# Substitutions in a minibinder against a RelE/ParE family toxin

The target was a RelE/ParE family toxin from a type II toxin-antitoxin system of Flavobacteriia. Its site lay mostly on helices, with hydrophobic side chains bordered by charged ones.

Target sequence: MVYKLEIWNKAKIEIIEGYFWYESKKSNLGFEFIEEVEEMFEYINKYPEHYQIKYKERYREAVLKRFPYLIIYEIIQQTMVVYAVFPTKDYPNKKPT

Starting 80-residue binder: MKLSKEEIKREVFEILSKASPSATEEEIDRAARQLAEFAQRVLEETGNPNSLIFRIFGPGNFEKNPDVLKEYVEKLRKEQ

A model of the two together, with the target as the first chain:
């Protein structure tokens, strides 16, 4: 990665919860969710400004393709800071302030 | 992979016992089982030491992320 990756504890927990949610639905589906999250982190590292700033002039939102999840992040200098990883249905309640 | 699920569980259990003194032994055991399953499945199937999961739960990384483990236990307690 060109950028340093910093993941807030809330987002780490949300990733783990997403894993168990999908794994409870189908064997190995949780692993596929994790792979897509990791691929998105790599994509953002390669193209950090691809997703435009959406909220409060600082937060960017990346949308996963297969899984209806949002990754909320910011680029600060040479660091990608991931604040949240949550289902799109939870968007109004999980938005960073 | 380097660690078995039982070895991962034991390590997580020991960290949580120190980090979450208010949690019961049963609550810590449940969290450790879940986190060990998570780590084992992802580590076995990715094979990639640079993955996000390896950075969180790879060898030596549990000690680097004790707050994540503690917060996970507390979230499980609230959901009961």
């Amino acid at each position: 990665m060109v950028y340093k990756l910093e993941i807030w504890n809330k987002a780490k927990i949300e990733i783990i919860e997403g894993y168990f949610w999908y794994e409870s639905k189908k064997s190995n589906l949780g692993f596929e969710f994790i792979e897509e999250v990791e691929e998105m982190f790599e994509y953002i590292n390669k193209y950090p400004e691809h997703y435009q700033i959406k909220y409060k002039e600082r937060y960017r939102e990346a949308v996963l393709k297969r899984f209806p999840y949002l990754i909320i992040y910011e680029i600060i200098q040479q660091t990608m800071v991931v604040y949240a990883v949550f289902p799109t249905k939870d968007y109004p309640n999980k938005k960073p302030t | 992979m380097k660690l078995s699920k039982e070895e991962i569980k034991r390590e997580v259990f020991e960290i949580l016992s120190k980090a979450s003194p208010s949690a019961t032994e049963e609550e810590i055991d449940r969290a450790a089982r879940q986190l060990a399953e998570f780590a084992q499945r992802v580590l076995e199937e990715t094979g990639n030491p640079n993955s996000l999961i390896f950075r969180i739960f790879g060898p030596g990384n549990f000690e680097k992320n004790p707050d994540v483990l503690k917060e996970y236990v507390e979230k499980l307690r609230k959901e009961q």

All structures and binding effects here came from computer models, not measurements. Each trial modified the incumbent, meaning the best design up to that point.

## Trial 1: E71→N

E71, in binder helix 4, hydrogen-bonded to target N9 and packed against N9 and I13. Asparagine was expected to reduce affinity. The variant could not be placed reliably on the target, so the cause remained unclear.

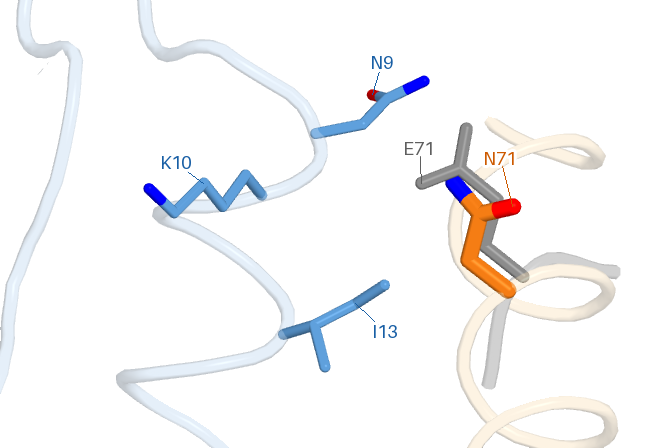
E71→N near target N9, K10 and I13, with the old side chain gray, the new one orange and target residues blue. These views use one predicted model apiece and draw its polar contacts as dashes; only those that persist from model to model count as bonds in the text.

## Trial 2: V68→R

Also in helix 4, V68 rested against target N9 and K12. Predicted affinity fell with arginine, and the starting design stayed. No dependable pose emerged, though a long cation might sit poorly beside the target's lysine.

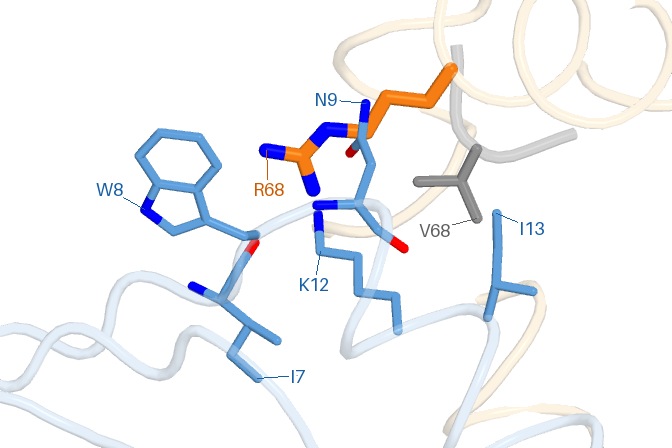
V68→R overlaid on the earlier pose, near target N9, K12 and I13.

## Trial 3: E45→A

E45, in binder helix 2, lay against target F31. Alanine was expected to enhance affinity, and this variant became the incumbent. A45 touched both F31 and I34 of the target, while binder E37 gained a hydrogen bond to target Y19. A methyl group probably suited this hydrophobic patch better than a carboxylate, which is costly to shield from water.

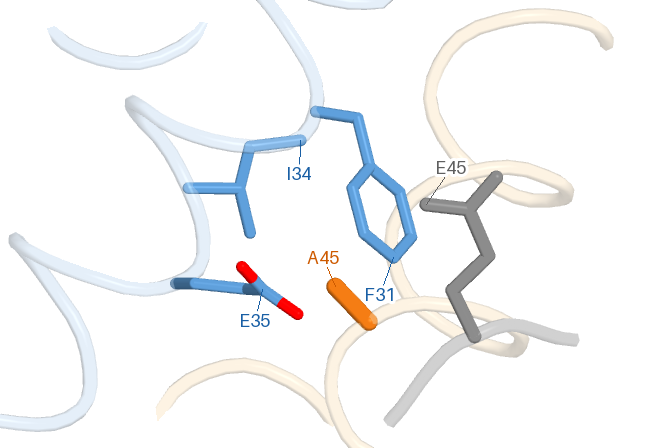
E45→A near target F31, I34 and E35, with the old binder overlaid on the new pose.

## Trial 4: E71→S

Serine replaced the binder glutamate that contacted target N9 and I13. Expected affinity was about the same, so E71 stayed. S71 kept the hydrogen bond and the I13 contact, suggesting that neither required a charge.

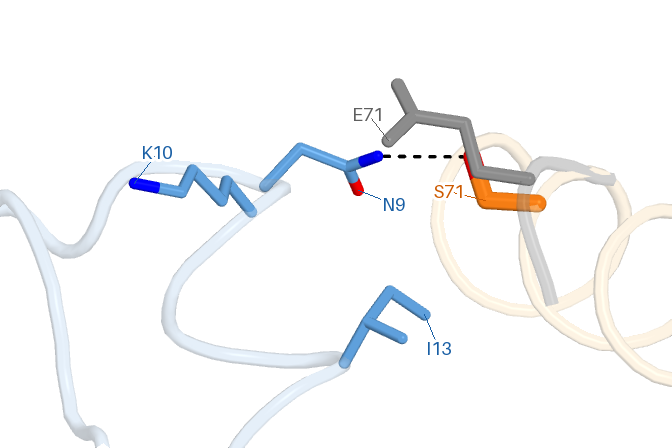
E71→S beside target N9, K10 and I13.

## Trial 5: A39→S and N65→L

Binder A39, in helix 2, had no consistent target contact, while loop residue N65 hydrogen-bonded to target K12. Together the substitutions were expected to enhance affinity, and both were carried forward.

S39 likewise lacked a steady partner. L65 packed against target K12, perhaps along its aliphatic stem, and binder E71 lost its hydrogen bond to target N9. Neither substitution could be credited alone.

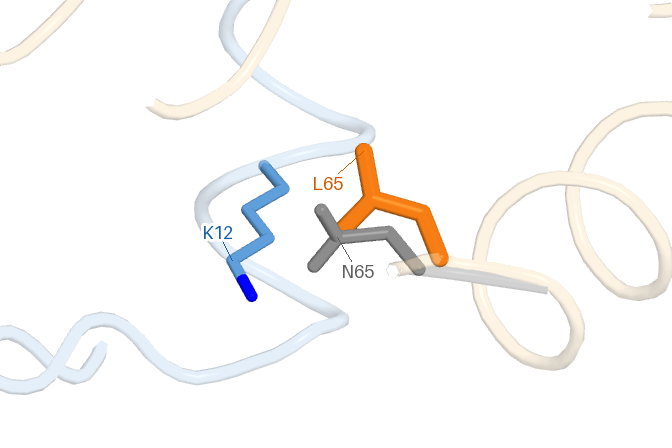
N65→L beside target K12.

## Trial 6: Q34→R and E71→R

Q34, in binder helix 2, touched target F20, and binder E71 now touched only target I13. The arginines left predicted affinity essentially unchanged and were not kept. Each preserved its predecessor's packing without finding a salt bridge.

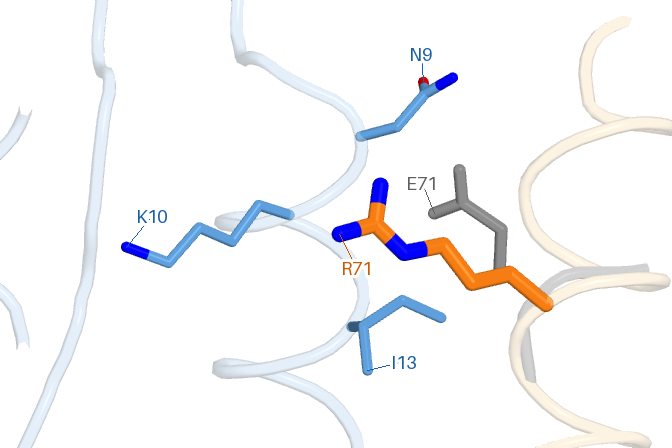
E71→R near target N9, K10 and I13.

## Trial 7: A45→E and K64→D

Binder A45 sat against target F31 and I34, whereas loop residue K64 had no regular partner on the target. The pair was expected to reduce affinity sharply and was discarded. Returning a charge to the hydrophobic patch was a plausible cause, but the pose was uncertain and the effects could not be separated.

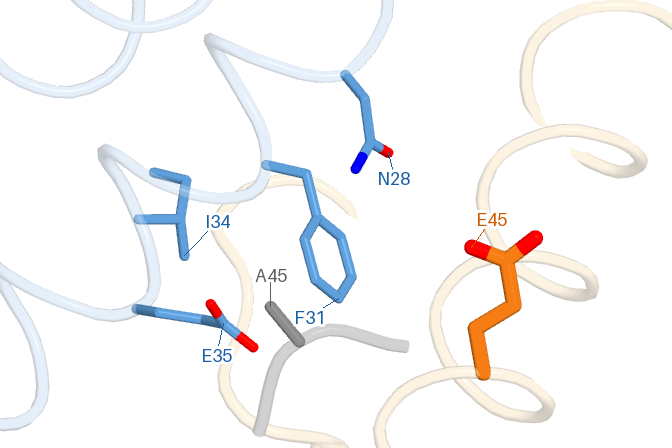
A45→E overlaid on the earlier pose, near target N28, F31, I34 and E35.

## Trial 8: E71→L

Leucine replaced binder E71 against target I13. No appreciable affinity change was predicted, and the incumbent stood. L71 held that contact, joined by binder V68 and Y72, so extra hydrophobic packing here apparently offered little.

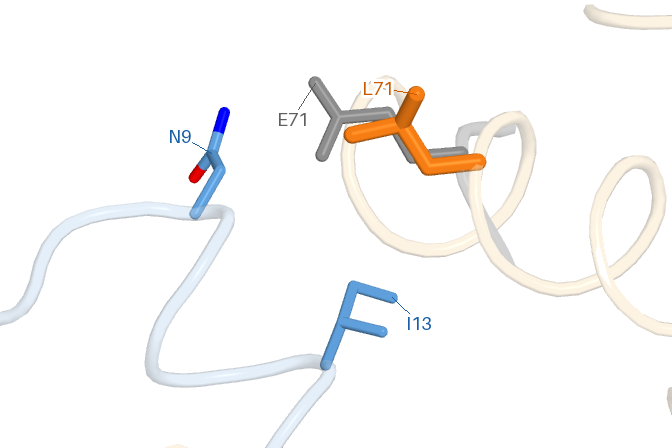
E71→L beside target N9 and I13.

## Trial 9: L65→Q

The binder's loop leucine had been leaning on target K12. Glutamine was expected to enhance affinity, giving a new incumbent. Q65 hydrogen-bonded to that lysine. Binder F62 reached target I16, and binder L52 met target N45 while losing its backbone hydrogen bond to target E38.

An amide can accept a hydrogen bond from lysine, as the original asparagine did. Glutamine's extra length may have allowed that bond with better packing nearby.

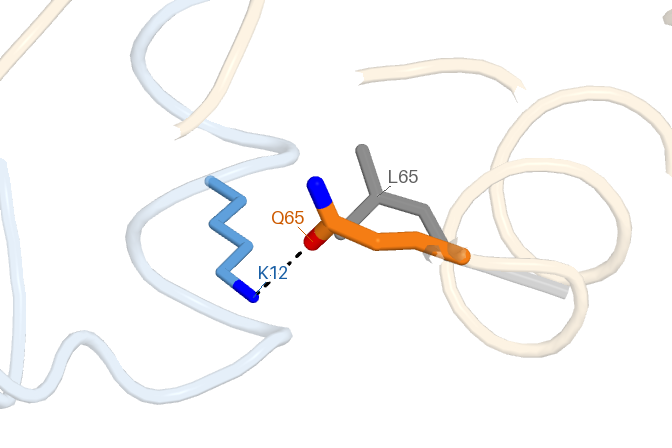
L65→Q beside target K12.

## Trial 10: Q65→N and K75→T

Binder Q65 hydrogen-bonded to target K12, and K75, in helix 4, formed a salt bridge with target E17. Expected affinity dropped, so neither substitution was retained.

N65 kept the hydrogen bond, but T75 only grazed target I13 and E17, and binder F62 left target I16. The missing salt bridge, the shorter amide or both could have been responsible.

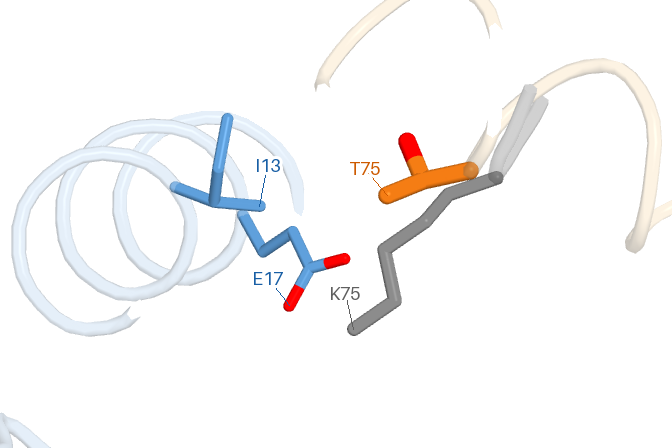
K75→T near target I13 and E17.

## Trial 11: A45→E

Binder A45, against target F31 and I34, was now changed by itself. Glutamate was expected to reduce affinity greatly, and alanine remained. E45 touched only F31, binder V42 lost target I34, and binder E37 lost its bond to target Y19. The larger, charged side chain probably kept helix 2 from seating closely.

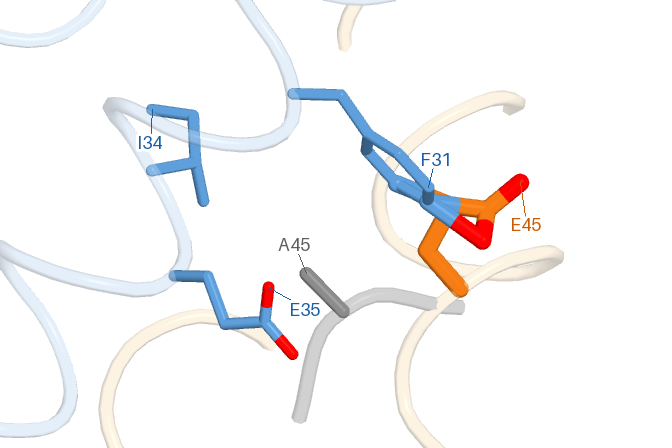
A45→E near target F31, I34 and E35.

## Trial 12: I53→H

I53, in binder helix 3, packed against target E38 and F41 and hydrogen-bonded to E38 through its backbone. A large loss of affinity was predicted for histidine, which was rejected.

H53 still touched both residues, added target V37 and hydrogen-bonded to E38. However, binder S51 lost its bond to target E38, and binder L52 lost packing with target E42 and N45. The polar ring seemingly fitted at its neighbors' expense.

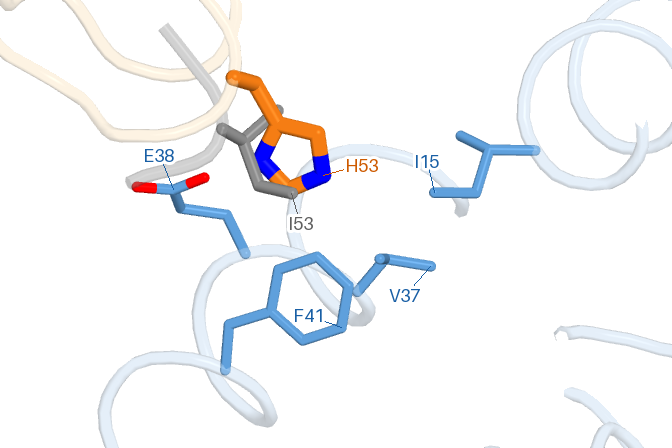
I53→H among target I15, V37, E38 and F41.

## Trial 13: I53→R

Arginine replaced the same isoleucine beside target E38 and F41. It was expected to reduce affinity severely, leaving the incumbent in place. R53 formed a salt bridge with target E38 and touched I34 but left F41, and binder L52 again lost packing. The ion pair apparently could not repay the disrupted hydrophobic fit.

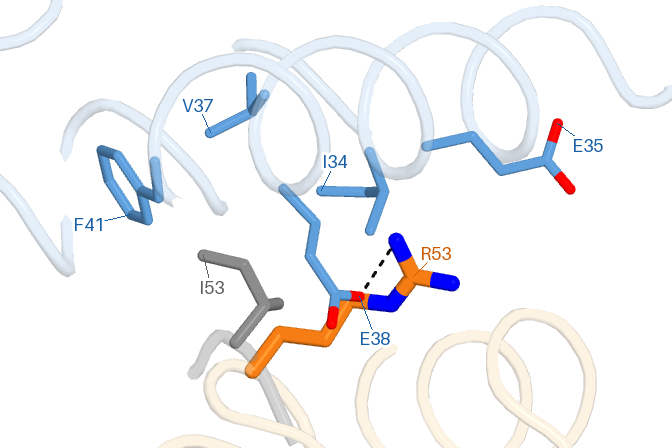
I53→R among target I34, V37, E38 and F41.

## Trial 14: E37→T and A45→N

In binder helix 2, E37 hydrogen-bonded to target Y19, and A45 contacted target F31 and I34. This combination lowered predicted affinity and was dropped. T37 made no lasting contact, N45 reached only F31, and binder V42 lost target I34. Either the lost bond or the larger polar group at position 45 could explain the decline.

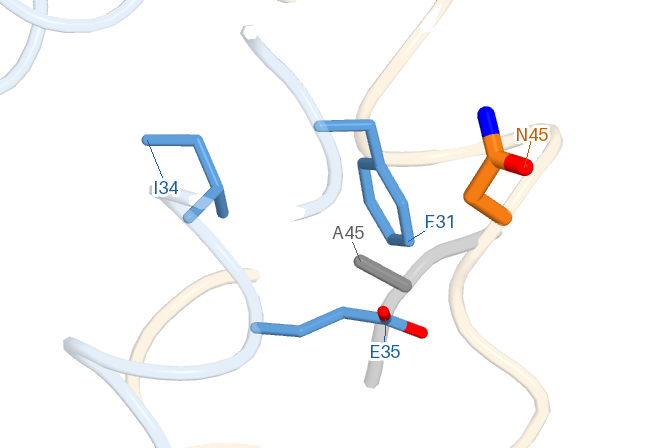
A45→N near target F31, I34 and E35.

## Trial 15: V42→R

V42, in binder helix 2, packed against target I34. Expected affinity fell steeply with arginine, so valine stayed. R42 touched target F31 and I34 and paired with E38, but binder E37 and R41 lost their hydrogen bonds to target Y19. Its bulk likely disturbed the neighboring stretch of helix.

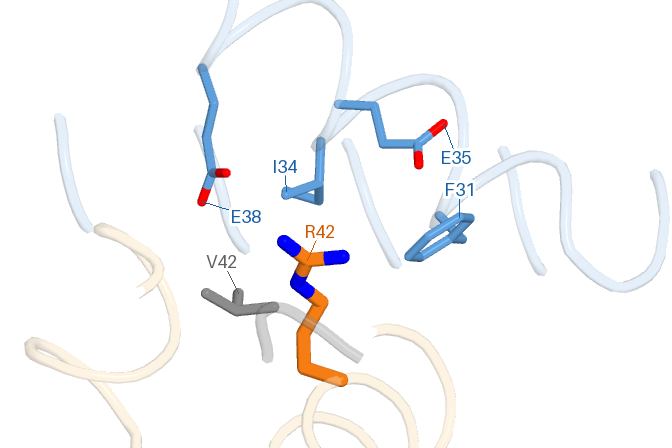
V42→R among target F31, I34, E35 and E38.

## Trial 16: R55→K

R55, in binder helix 3, had no persistent target contact. Lysine was predicted to leave affinity much the same and was not adopted. K55 found no steady partner either. Some contacts elsewhere disappeared, including binder R41's salt bridge with target E23, so contacts alone did not explain the result.

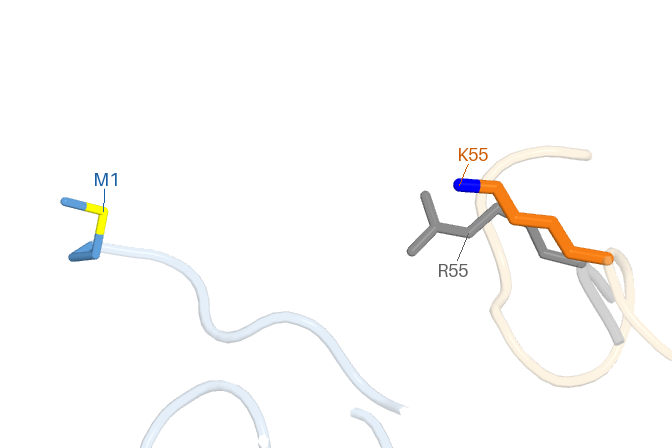
R55→K with target M1.

## Trial 17: I53→K

Lysine took the place of binder I53 against target E38 and F41. The substitution was expected to reduce affinity markedly and was set aside. K53 formed salt bridges with target E35 and E38 but abandoned F41, while binder V42 and A45 lost target I34. Here too, complementary charge seemed a poor exchange for nonpolar packing.

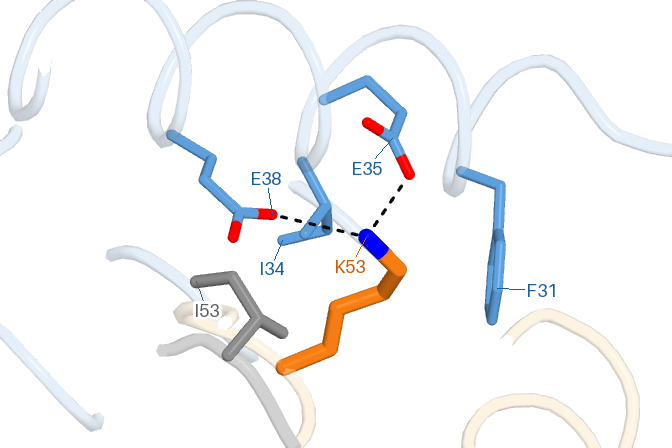
I53→K near target F31, I34, E35 and E38, with the old binder overlaid on the new pose.

## The final design: A39→S, E45→A and N65→Q

The incumbent from trial 9 was the best overall, with a confidently modelled interface and an expected affinity far above the starting design's.

Final sequence: MKLSKEEIKREVFEILSKASPSATEEEIDRAARQLAEFSQRVLEATGNPNSLIFRIFGPGNFEKQPDVLKEYVEKLRKEQ

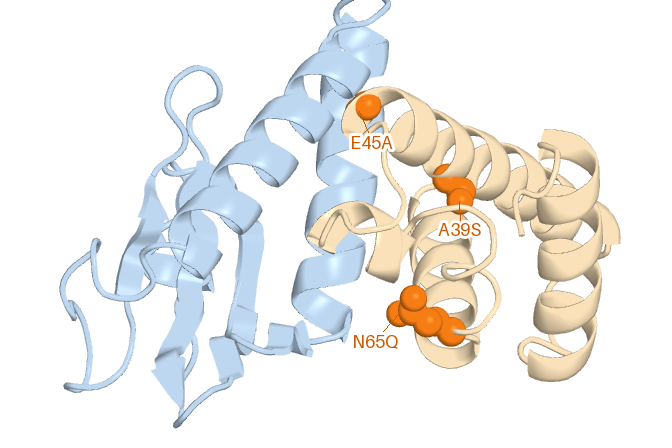
The final complex, with the target pale blue, the binder pale orange and side chains differing from the start as orange spheres.

## What this target wants from a binder

The predictions favored compact nonpolar side chains facing target F31, I34 and F41: alanine at binder position 45, valine at 42 and isoleucine at 53. Binder F38, L52, F57 and Y72 supplied further hydrophobic packing, although they were never varied.

Around that core, the models preferred glutamine at binder position 65 for target K12. They also retained binder E37 and R41 against target Y19, and binder K75 against target E17, though none of these was tested alone, and neither was binder S39. Position 71 tolerated serine, arginine and leucine, while asparagine fared worse in the starting design.

The predictions argued against larger polar or charged residues at binder positions 42, 45 and 53, and against arginine at 68. New salt bridges to target E35 or E38 came with lost contacts elsewhere and much lower expected affinity.